Target, a Cro/Cl family transcriptional regulator from Chloroflexota: MMAYWRVREIAEPERWSARKLAQASGLAYNTVWLIWTGKAKRADLETLEAIARVLKVTPGELIGSGEGATTVQEA

Starting nanobody, numbered sequentially along its chain: QVQLVESGGGSVQAGGSLRLSCAASGSISSIRVMGWFRQAPGKEREGVAALRVLSRATYYANSVKGRFTVSLDNAKNTVYLQMNSLKPEDTALYYCAASEEIPNFRISDEEYDYWGQGTQVTVSA

Computed backbone of the complex, before any changes:
């Protein structure tokens, strides 16, 4: 199984852009852009927390596994 | 101001199904999430299900997951709660609620701004 980023998947339908998300989370644009495009190979836990807080999800929801769709269990 | 009107409540035997409706009217363009809550006699009000209006992402309490489905008809500004495989412990007054802000990843009634008057659901053994 391979991990992948779900940030764009979660954020874009809620009318976020990578730039707006970076501004709201207090993160550098390039940091968020690499996550948004799925190219980031690592991120600090603080980065995940900042994005998750803005998107109102848990940090774990920002990452998916190679089985495809993951059902959110913690409503 | 947003008004929410629930309908569809009633009595059903265990194992049955009901579909609740919640029609929203007024200044609804700012609503970001709609949800269902319930309160059984002698218990605190608890969250049942919620739906984010734009993405259609859904959230469920563990006690109803797999049995209840929340959905939205944007053309009618109406949210539905399809309740299948009903149990006596589902007996409660069911409320529709809405918020202008997405709650922090849980179904907490303190984060919802608008409330309907409720519709009764009774499930007999």
């Amino acid at each position: 199984m391979m991990a992948y980023w779900r940030v764009r998947e979660i954020a874009e339908p809620e009318r976020w852009s990578a730039r707006k998300l970076a501004q709201a989370s207090g993160l550098a644009y390039n940091t968020v852009w690499l996550i948004w495009t799925g190219k980031a190979k690592r991120a600090d836990l603080e980065t995940l927390e900042a994005i998750a807080r803005v998107l109102k999800v848990t940090p774990g929801e920002l990452i998916g596994s190679g089985e495809g769709a993951t059902t959110v269990q913690e409503a | 101001q947003v008004q929410l009107v629930e309908s569809g409540g009633g009595s059903v035997q265990a194992g049955g199904s009901l579909r609740l409706s919640c029609a929203a009217s007024g200044s609804i363009s700012s609503i970001r999430v709609m949800g269902w809550f319930r309160q059984a006699p002698g218990k605190e009000r608890e969250g049942v299900a919620a739906l984010r209006v734009l993405s259609r992402a859904t959230y469920y309490a563990n006690s109803v997951k797999g049995r209840f489905t929340v959905s939205l008809d944007n053309a009618k500004n109406t949210v539905y709660l399809q309740m299948n495989s009903l149990k006596p412990e589902d007996t409660a007054l069911y409320y529709c609620a809405a918020s202008e802000e997405i709650p922090n990843f849980r179904i907490s009634d303190e984060e919802y701004d608008y409330w309907g008057q409720g519709t009764q659901v009774t499930v007999s053994a």

All structures here are computed models, and effects on binding are estimated from them rather than measured.

## Design 1: S55D and Y59F

In the starting nanobody, the first baseline, CDR2 residue S55 hydrogen-bonds to target E14, and Y59 rests against target V72 and A75. What do S55D and Y59F do together?

Prediction: The pair is disfavored by the calculation and is dropped. No reliable pose emerges. Aspartate may repel target E14, or the tyrosine hydroxyl may be missed, but the two effects cannot be separated.

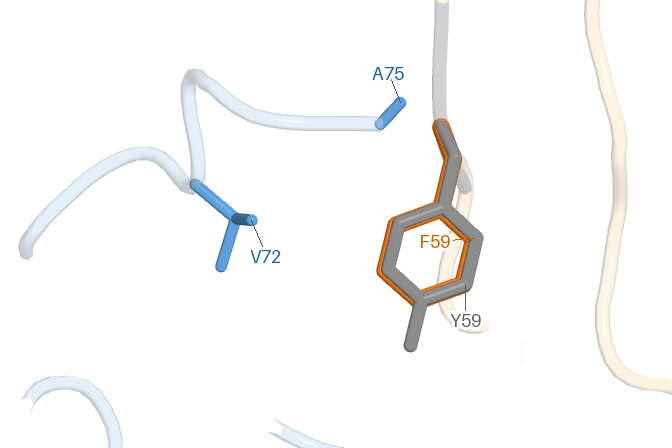
Y59F is laid onto the baseline pose near target V72 and A75, with the old side chain gray, the new one orange and target residues blue. In every panel, a dashed line is a polar contact in that particular model; the description keeps to bonds found in a majority of the models.

## Design 2: Y59K

Y59K replaces the binder ring lying against target V72 and A75 with a flexible, positively charged chain. How does it fare?

Prediction: Lysine is predicted to impair binding, so Y59 stays. The binder's placement is uncertain, but lysine plausibly covers these small nonpolar residues less well than a ring.

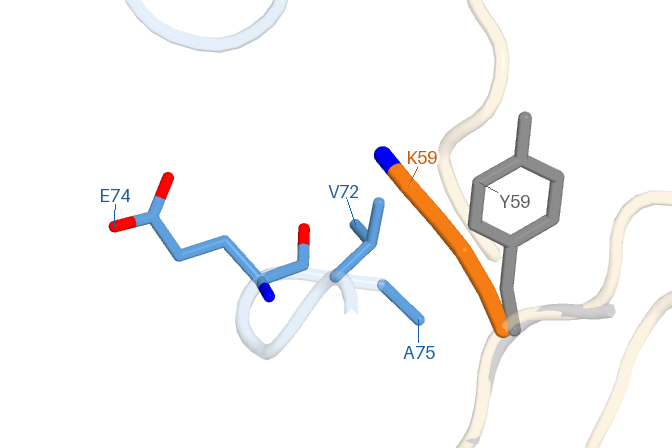
Y59K is overlaid on the baseline pose beside target V72, E74 and A75.

## Design 3: S55W and N104Q

Binder S55 hydrogen-bonds to target E14, and N104 in CDR3 to target K56. What happens when S55W and N104Q enlarge both side chains?

Prediction: This design is expected to be a weaker binder, and the baseline stands. Its contacts cannot be assigned reliably. Tryptophan might crowd the site, or the longer glutamine might misplace its amide.

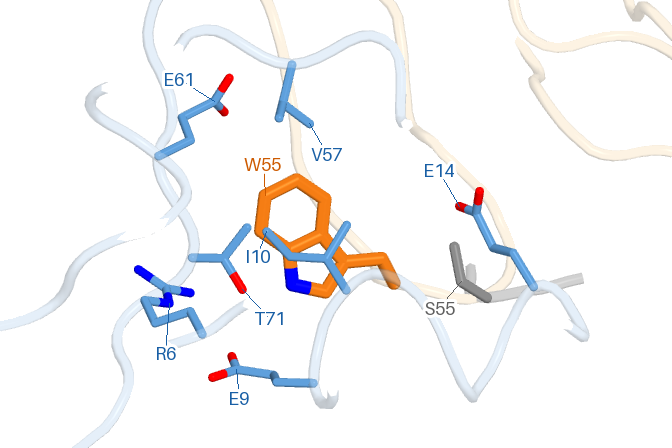
S55W is shown with target residues including I10, E14 and V57.

## Design 4: Y59M and F105M

Binder Y59 touches target V72 and A75, while F105 in CDR3 lies along target K56, V57 and T58. What follows from Y59M with F105M?

Prediction: The calculation disfavors the combination and finds no convincing pose, so neither mutation is kept. Methionine is hydrophobic but lacks a ring's flat, rigid face, which could matter at either position.

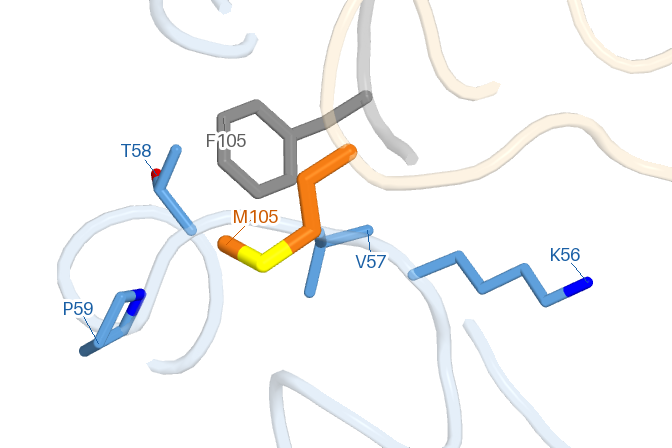
F105M appears beside target K56, V57, T58 and P59.

## Design 5: Y59I

Y59I puts a branched, nonpolar side chain where the binder's tyrosine meets target V72 and A75. Is this a gain or a loss?

Prediction: Isoleucine is predicted to be deleterious, and the starting sequence remains the baseline. The modelled arrangement is doubtful, but the result suggests that hydrophobicity alone does not replace tyrosine's shape or hydroxyl.

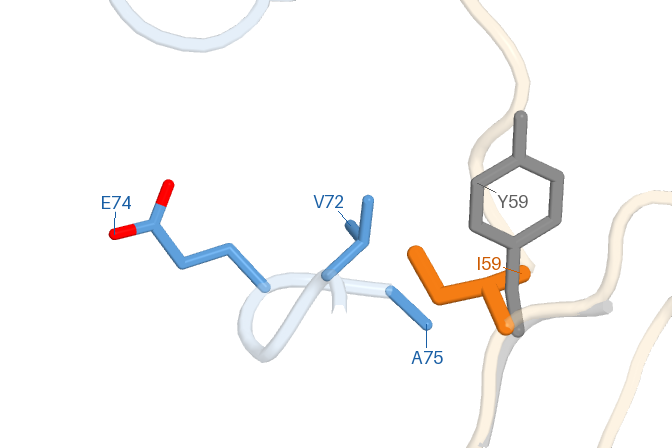
Y59I is placed on the baseline pose near target V72, E74 and A75.

## Design 6: I107F

I107, in the binder's CDR3, has no consistent contact with the target. Does I107F make a difference?

Prediction: The mutation is predicted to improve binding, and this design becomes the baseline. F107 lies against target A75, probably because the ring reaches farther than isoleucine. Binder K65 trades its contact with target Q73 for a salt bridge to target E74, and binder R106 gains a hydrogen bond to that glutamate's backbone.

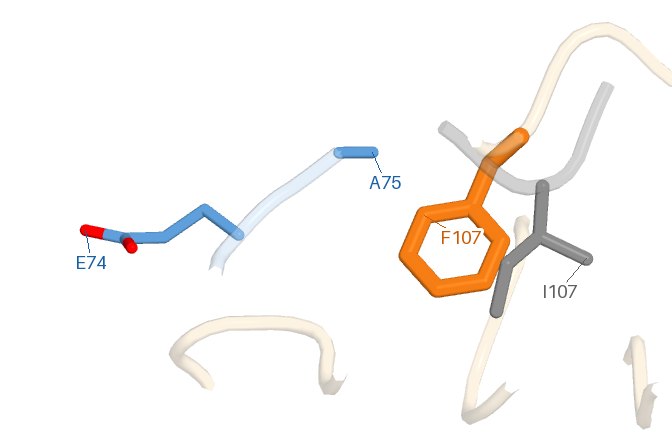
I107F is shown next to target E74 and A75.

## Design 7: Y59H and I102Y

Binder Y59 now touches target Q73. I102, in CDR3, leans on target K56 and makes a backbone hydrogen bond with it. How do Y59H and I102Y change things?

Prediction: Together they are predicted to be damaging, and both are discarded. With no dependable pose, the cause is open: histidine shrinks one side chain, while tyrosine may be too bulky beside target K56.

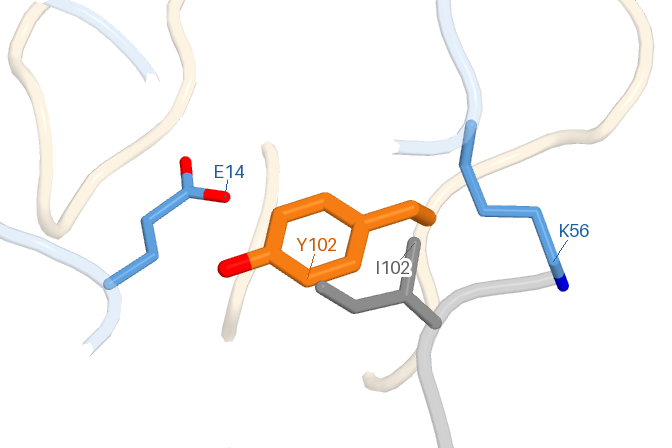
I102Y is drawn with target E14 and K56.

## Design 8: L54S and F107S

L54, in the binder's CDR2, sits against target E14 and R15, and binder F107 against target A75. What if L54S and F107S make both small and polar?

Prediction: A much weaker binder is expected, so the baseline holds. The complex is poorly defined. Serine probably offers too little nonpolar surface at one or both sites.

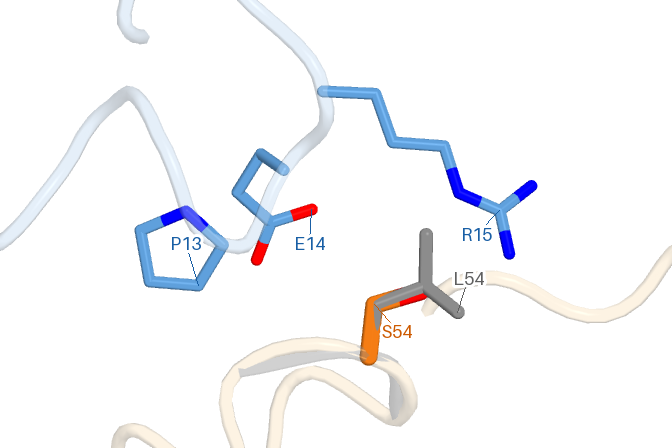
L54S is superimposed on the baseline pose near target P13, E14 and R15.

## Design 9: N104D and R106S

Binder N104 touches and hydrogen-bonds to target K56. Its CDR3 neighbor R106 forms a salt bridge with target E61 and a hydrogen bond to the backbone of target E74. What is the effect of N104D with R106S?

Prediction: These mutations are predicted to impair binding and are left behind. No clear pose results. Serine cannot maintain the salt bridge, and any attraction between aspartate and target K56 apparently fails to compensate, though neither mutation is tested alone.

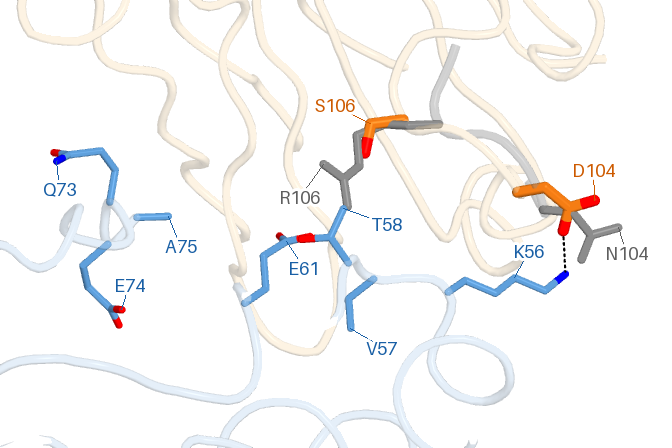
R106S and N104D are shown with target residues including K56, E61 and E74.

## Design 10: S55N

Binder S55 contacts target E14 and hydrogen-bonds to it. How does S55N, which swaps the hydroxyl for an amide, compare?

Prediction: Asparagine is favored by the calculation and joins I107F in the baseline. N55 keeps the interactions with target E14, touches target P13 and hydrogen-bonds to the backbone of target I10. Its longer, neutral side chain seems suited to bridging these partners. Elsewhere, binder R52 gains a salt bridge to target E14 and binder Y59 a hydrogen bond to target E61, while binder K65 and R106 lose their bonds to target E74.

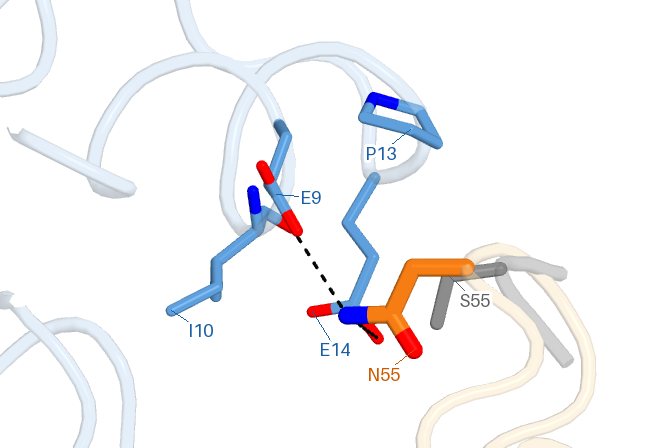
S55N appears among target E9, I10, P13 and E14.

## Design 11: Y59K

In this baseline, binder Y59 rests on target E61 and hydrogen-bonds to it. What does Y59K do with an acidic partner nearby?

Prediction: Lysine is strongly disfavored by the calculation, and tyrosine is retained. There is no trustworthy pose to support a salt bridge. Opposite charge alone seems a poor substitute for tyrosine's shape and hydrogen bonding.

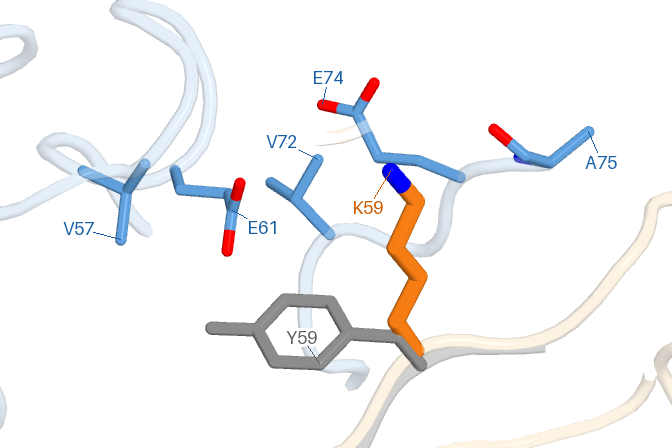
Y59K is laid onto the baseline pose with target V57, E61, V72, E74 and A75.

## Design 12: F107N

Binder F107 no longer holds a persistent contact with the target. What comes of making it smaller and polar with F107N?

Prediction: The mutation is predicted to be highly damaging and is not adopted. The binder has no well-defined placement, and the baseline contacts do not explain the loss. The ring may help to shape CDR3.

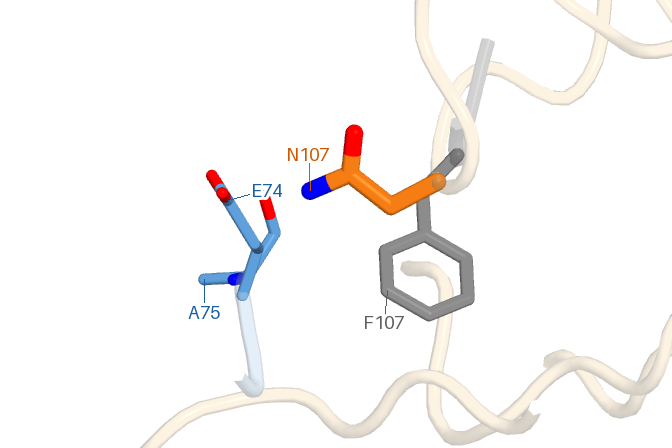
F107N is overlaid on the baseline pose near target E74 and A75.

## Design 13: L54V

Binder L54 lies against target E14. How does the shorter but still hydrophobic L54V perform?

Prediction: Valine is predicted to impair binding severely, so leucine stays. The pose is unreliable, but a side chain that branches closer to the backbone may fail to reach the nonpolar stem of target E14.

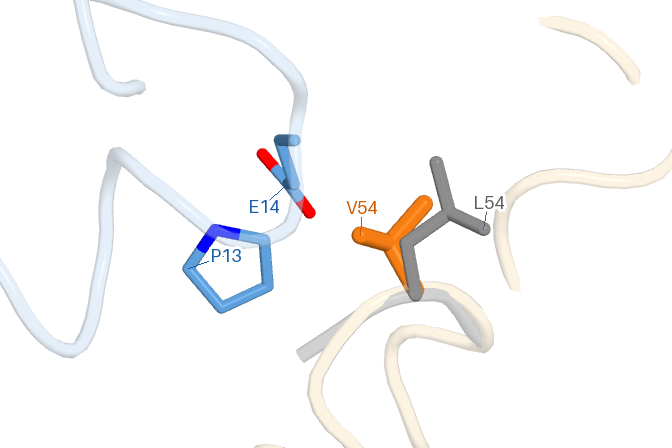
L54V is set on the baseline pose beside target P13 and E14.

## Design 14: R32G

R32, in the binder's CDR1, starts out near the like-charged target R15 and now forms a salt bridge with target E14. What happens when R32G removes the side chain?

Prediction: This design is expected to be a far weaker binder and is set aside. It yields no credible pose. Losing the charge pair is a likely cause, and glycine may also loosen the loop.

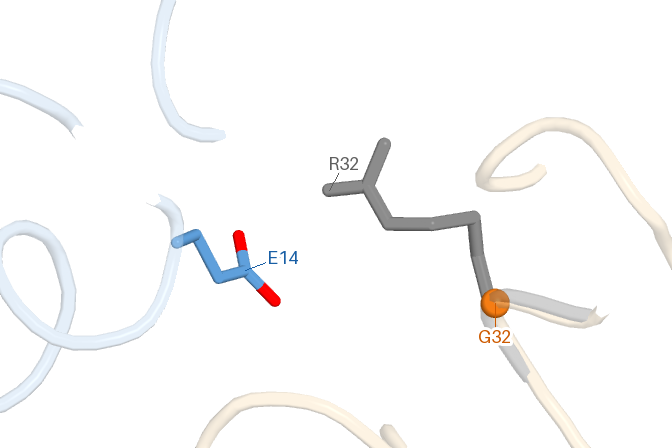
R32G is mapped onto the baseline pose next to target E14.

## Design 15: F107W

Binder F107 still lacks a regular partner on the target. What does the larger ring system of F107W bring?

Prediction: Tryptophan is predicted to be roughly neutral, and the baseline keeps F107. W107 touches target A75, while binder R106 loses its salt bridge to target E61. The gain and the loss may offset each other.

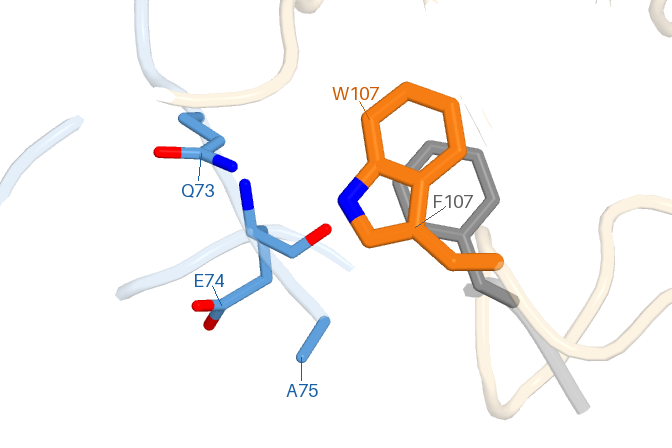
F107W is shown with target Q73, E74 and A75.

## Design 16: N104V

Binder N104 now only grazes target K56. Does it matter if N104V replaces its amide with a nonpolar branch?

Prediction: Valine is predicted to be strongly deleterious, so N104 remains. No firm pose is found, and so light a contact hardly explains the size of the effect. Asparagine may support the loop's conformation, or its ability to hydrogen-bond to target K56 may still count.

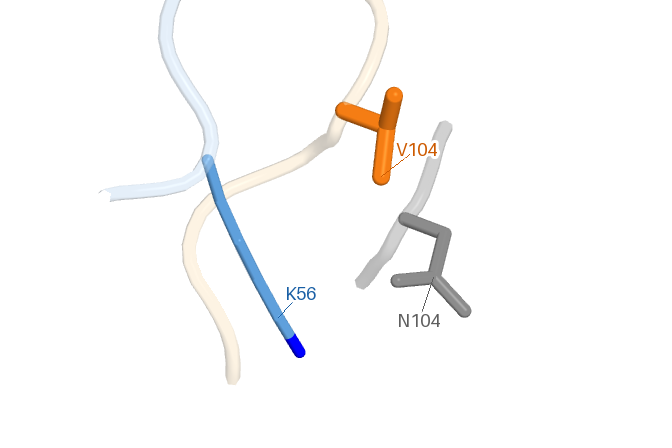
N104V is drawn beside target K56.

## Design 17: I102V

Binder I102 presses against target K56 and shares a backbone hydrogen bond with it. What results from trimming one carbon with I102V?

Prediction: The calculation disfavors valine, and isoleucine is kept. V102 preserves both interactions, but binder N55 no longer nestles against target E14. The smaller side chain may subtly alter how the binder sits, with consequences for CDR2.

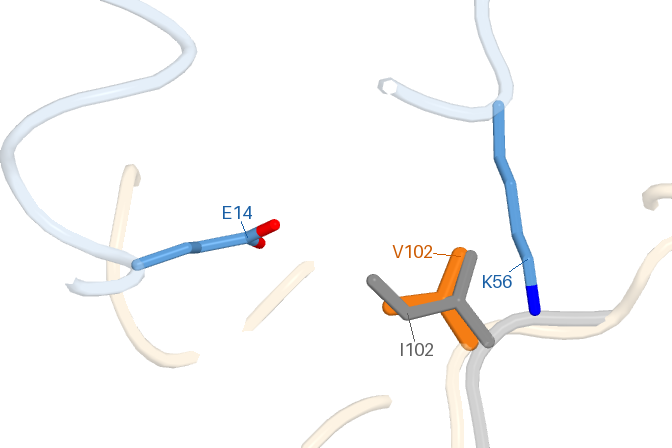
I102V appears with target E14 and K56.

## Design 18: A57L and F105Y

Neither A57 in the binder's CDR2 nor F105 in its CDR3 makes a stable target contact in this baseline. What do A57L and F105Y do together?

Prediction: The pair is predicted to be highly advantageous, and both mutations enter the baseline. The pose shifts, binder L57 settles against target I10, and binder Y59 loses its hydrogen bond to target E61. Binder Y105 has no lasting target contact. The new hydrophobic contact is a plausible reason for the gain, but an indirect contribution from Y105 cannot be excluded.

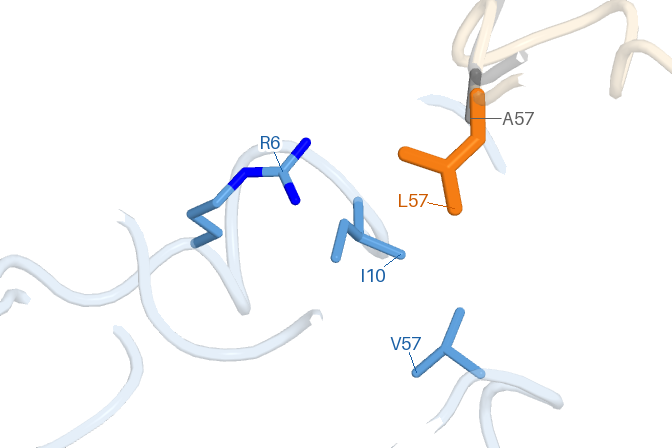
A57L is shown near target R6, I10 and V57.

## The best design

The best design overall carries S55N, A57L, F105Y and I107F. Its interface is modelled with confidence, and it is expected to be a much stronger binder than the starting nanobody.

Final sequence: QVQLVESGGGSVQAGGSLRLSCAASGSISSIRVMGWFRQAPGKEREGVAALRVLNRLTYYANSVKGRFTVSLDNAKNTVYLQMNSLKPEDTALYYCAASEEIPNYRFSDEEYDYWGQGTQVTVSA

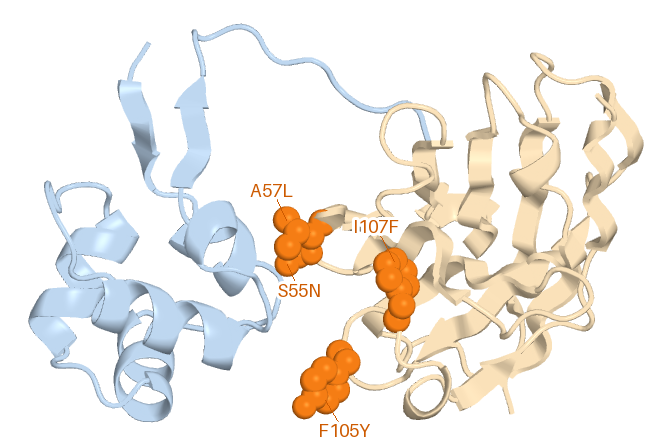
The whole final complex shows the target in pale blue and the binder in pale orange, with side chains that differ from the start as orange spheres.

## What this target wants from a binder

The predictions favor a CDR2 that covers target I10, in a helix, and the adjoining loop residues P13 and E14. Binder R52 forms a salt bridge with target E14 and hydrogen-bonds to the backbone of target L55 and K56, although no mutation tests it. Binder position 54 favors the reach of leucine, and position 55 a neutral amide that can bond to both backbone and side chain. Leucine at binder position 57 supplies a nonpolar partner for target I10, with its predicted benefit seen only alongside F105Y.

In CDR3, the predictions favor isoleucine at 102 and asparagine at 104, both facing target K56, and are consistent with keeping arginine at 106 opposite target E61. They also favor an aromatic ring at binder position 107, tyrosine at 59 and arginine at 32, even though these are not among the final design's direct contacts.

The calculations argue against shortening binder L54 or I102, stripping the side chain from R32, replacing Y59, putting valine at 104 or making 107 small and polar. Aspartate and tryptophan at binder position 55 are also suspect, though each appears only with a second mutation. A binder residue with little visible contact should not be assumed free to change.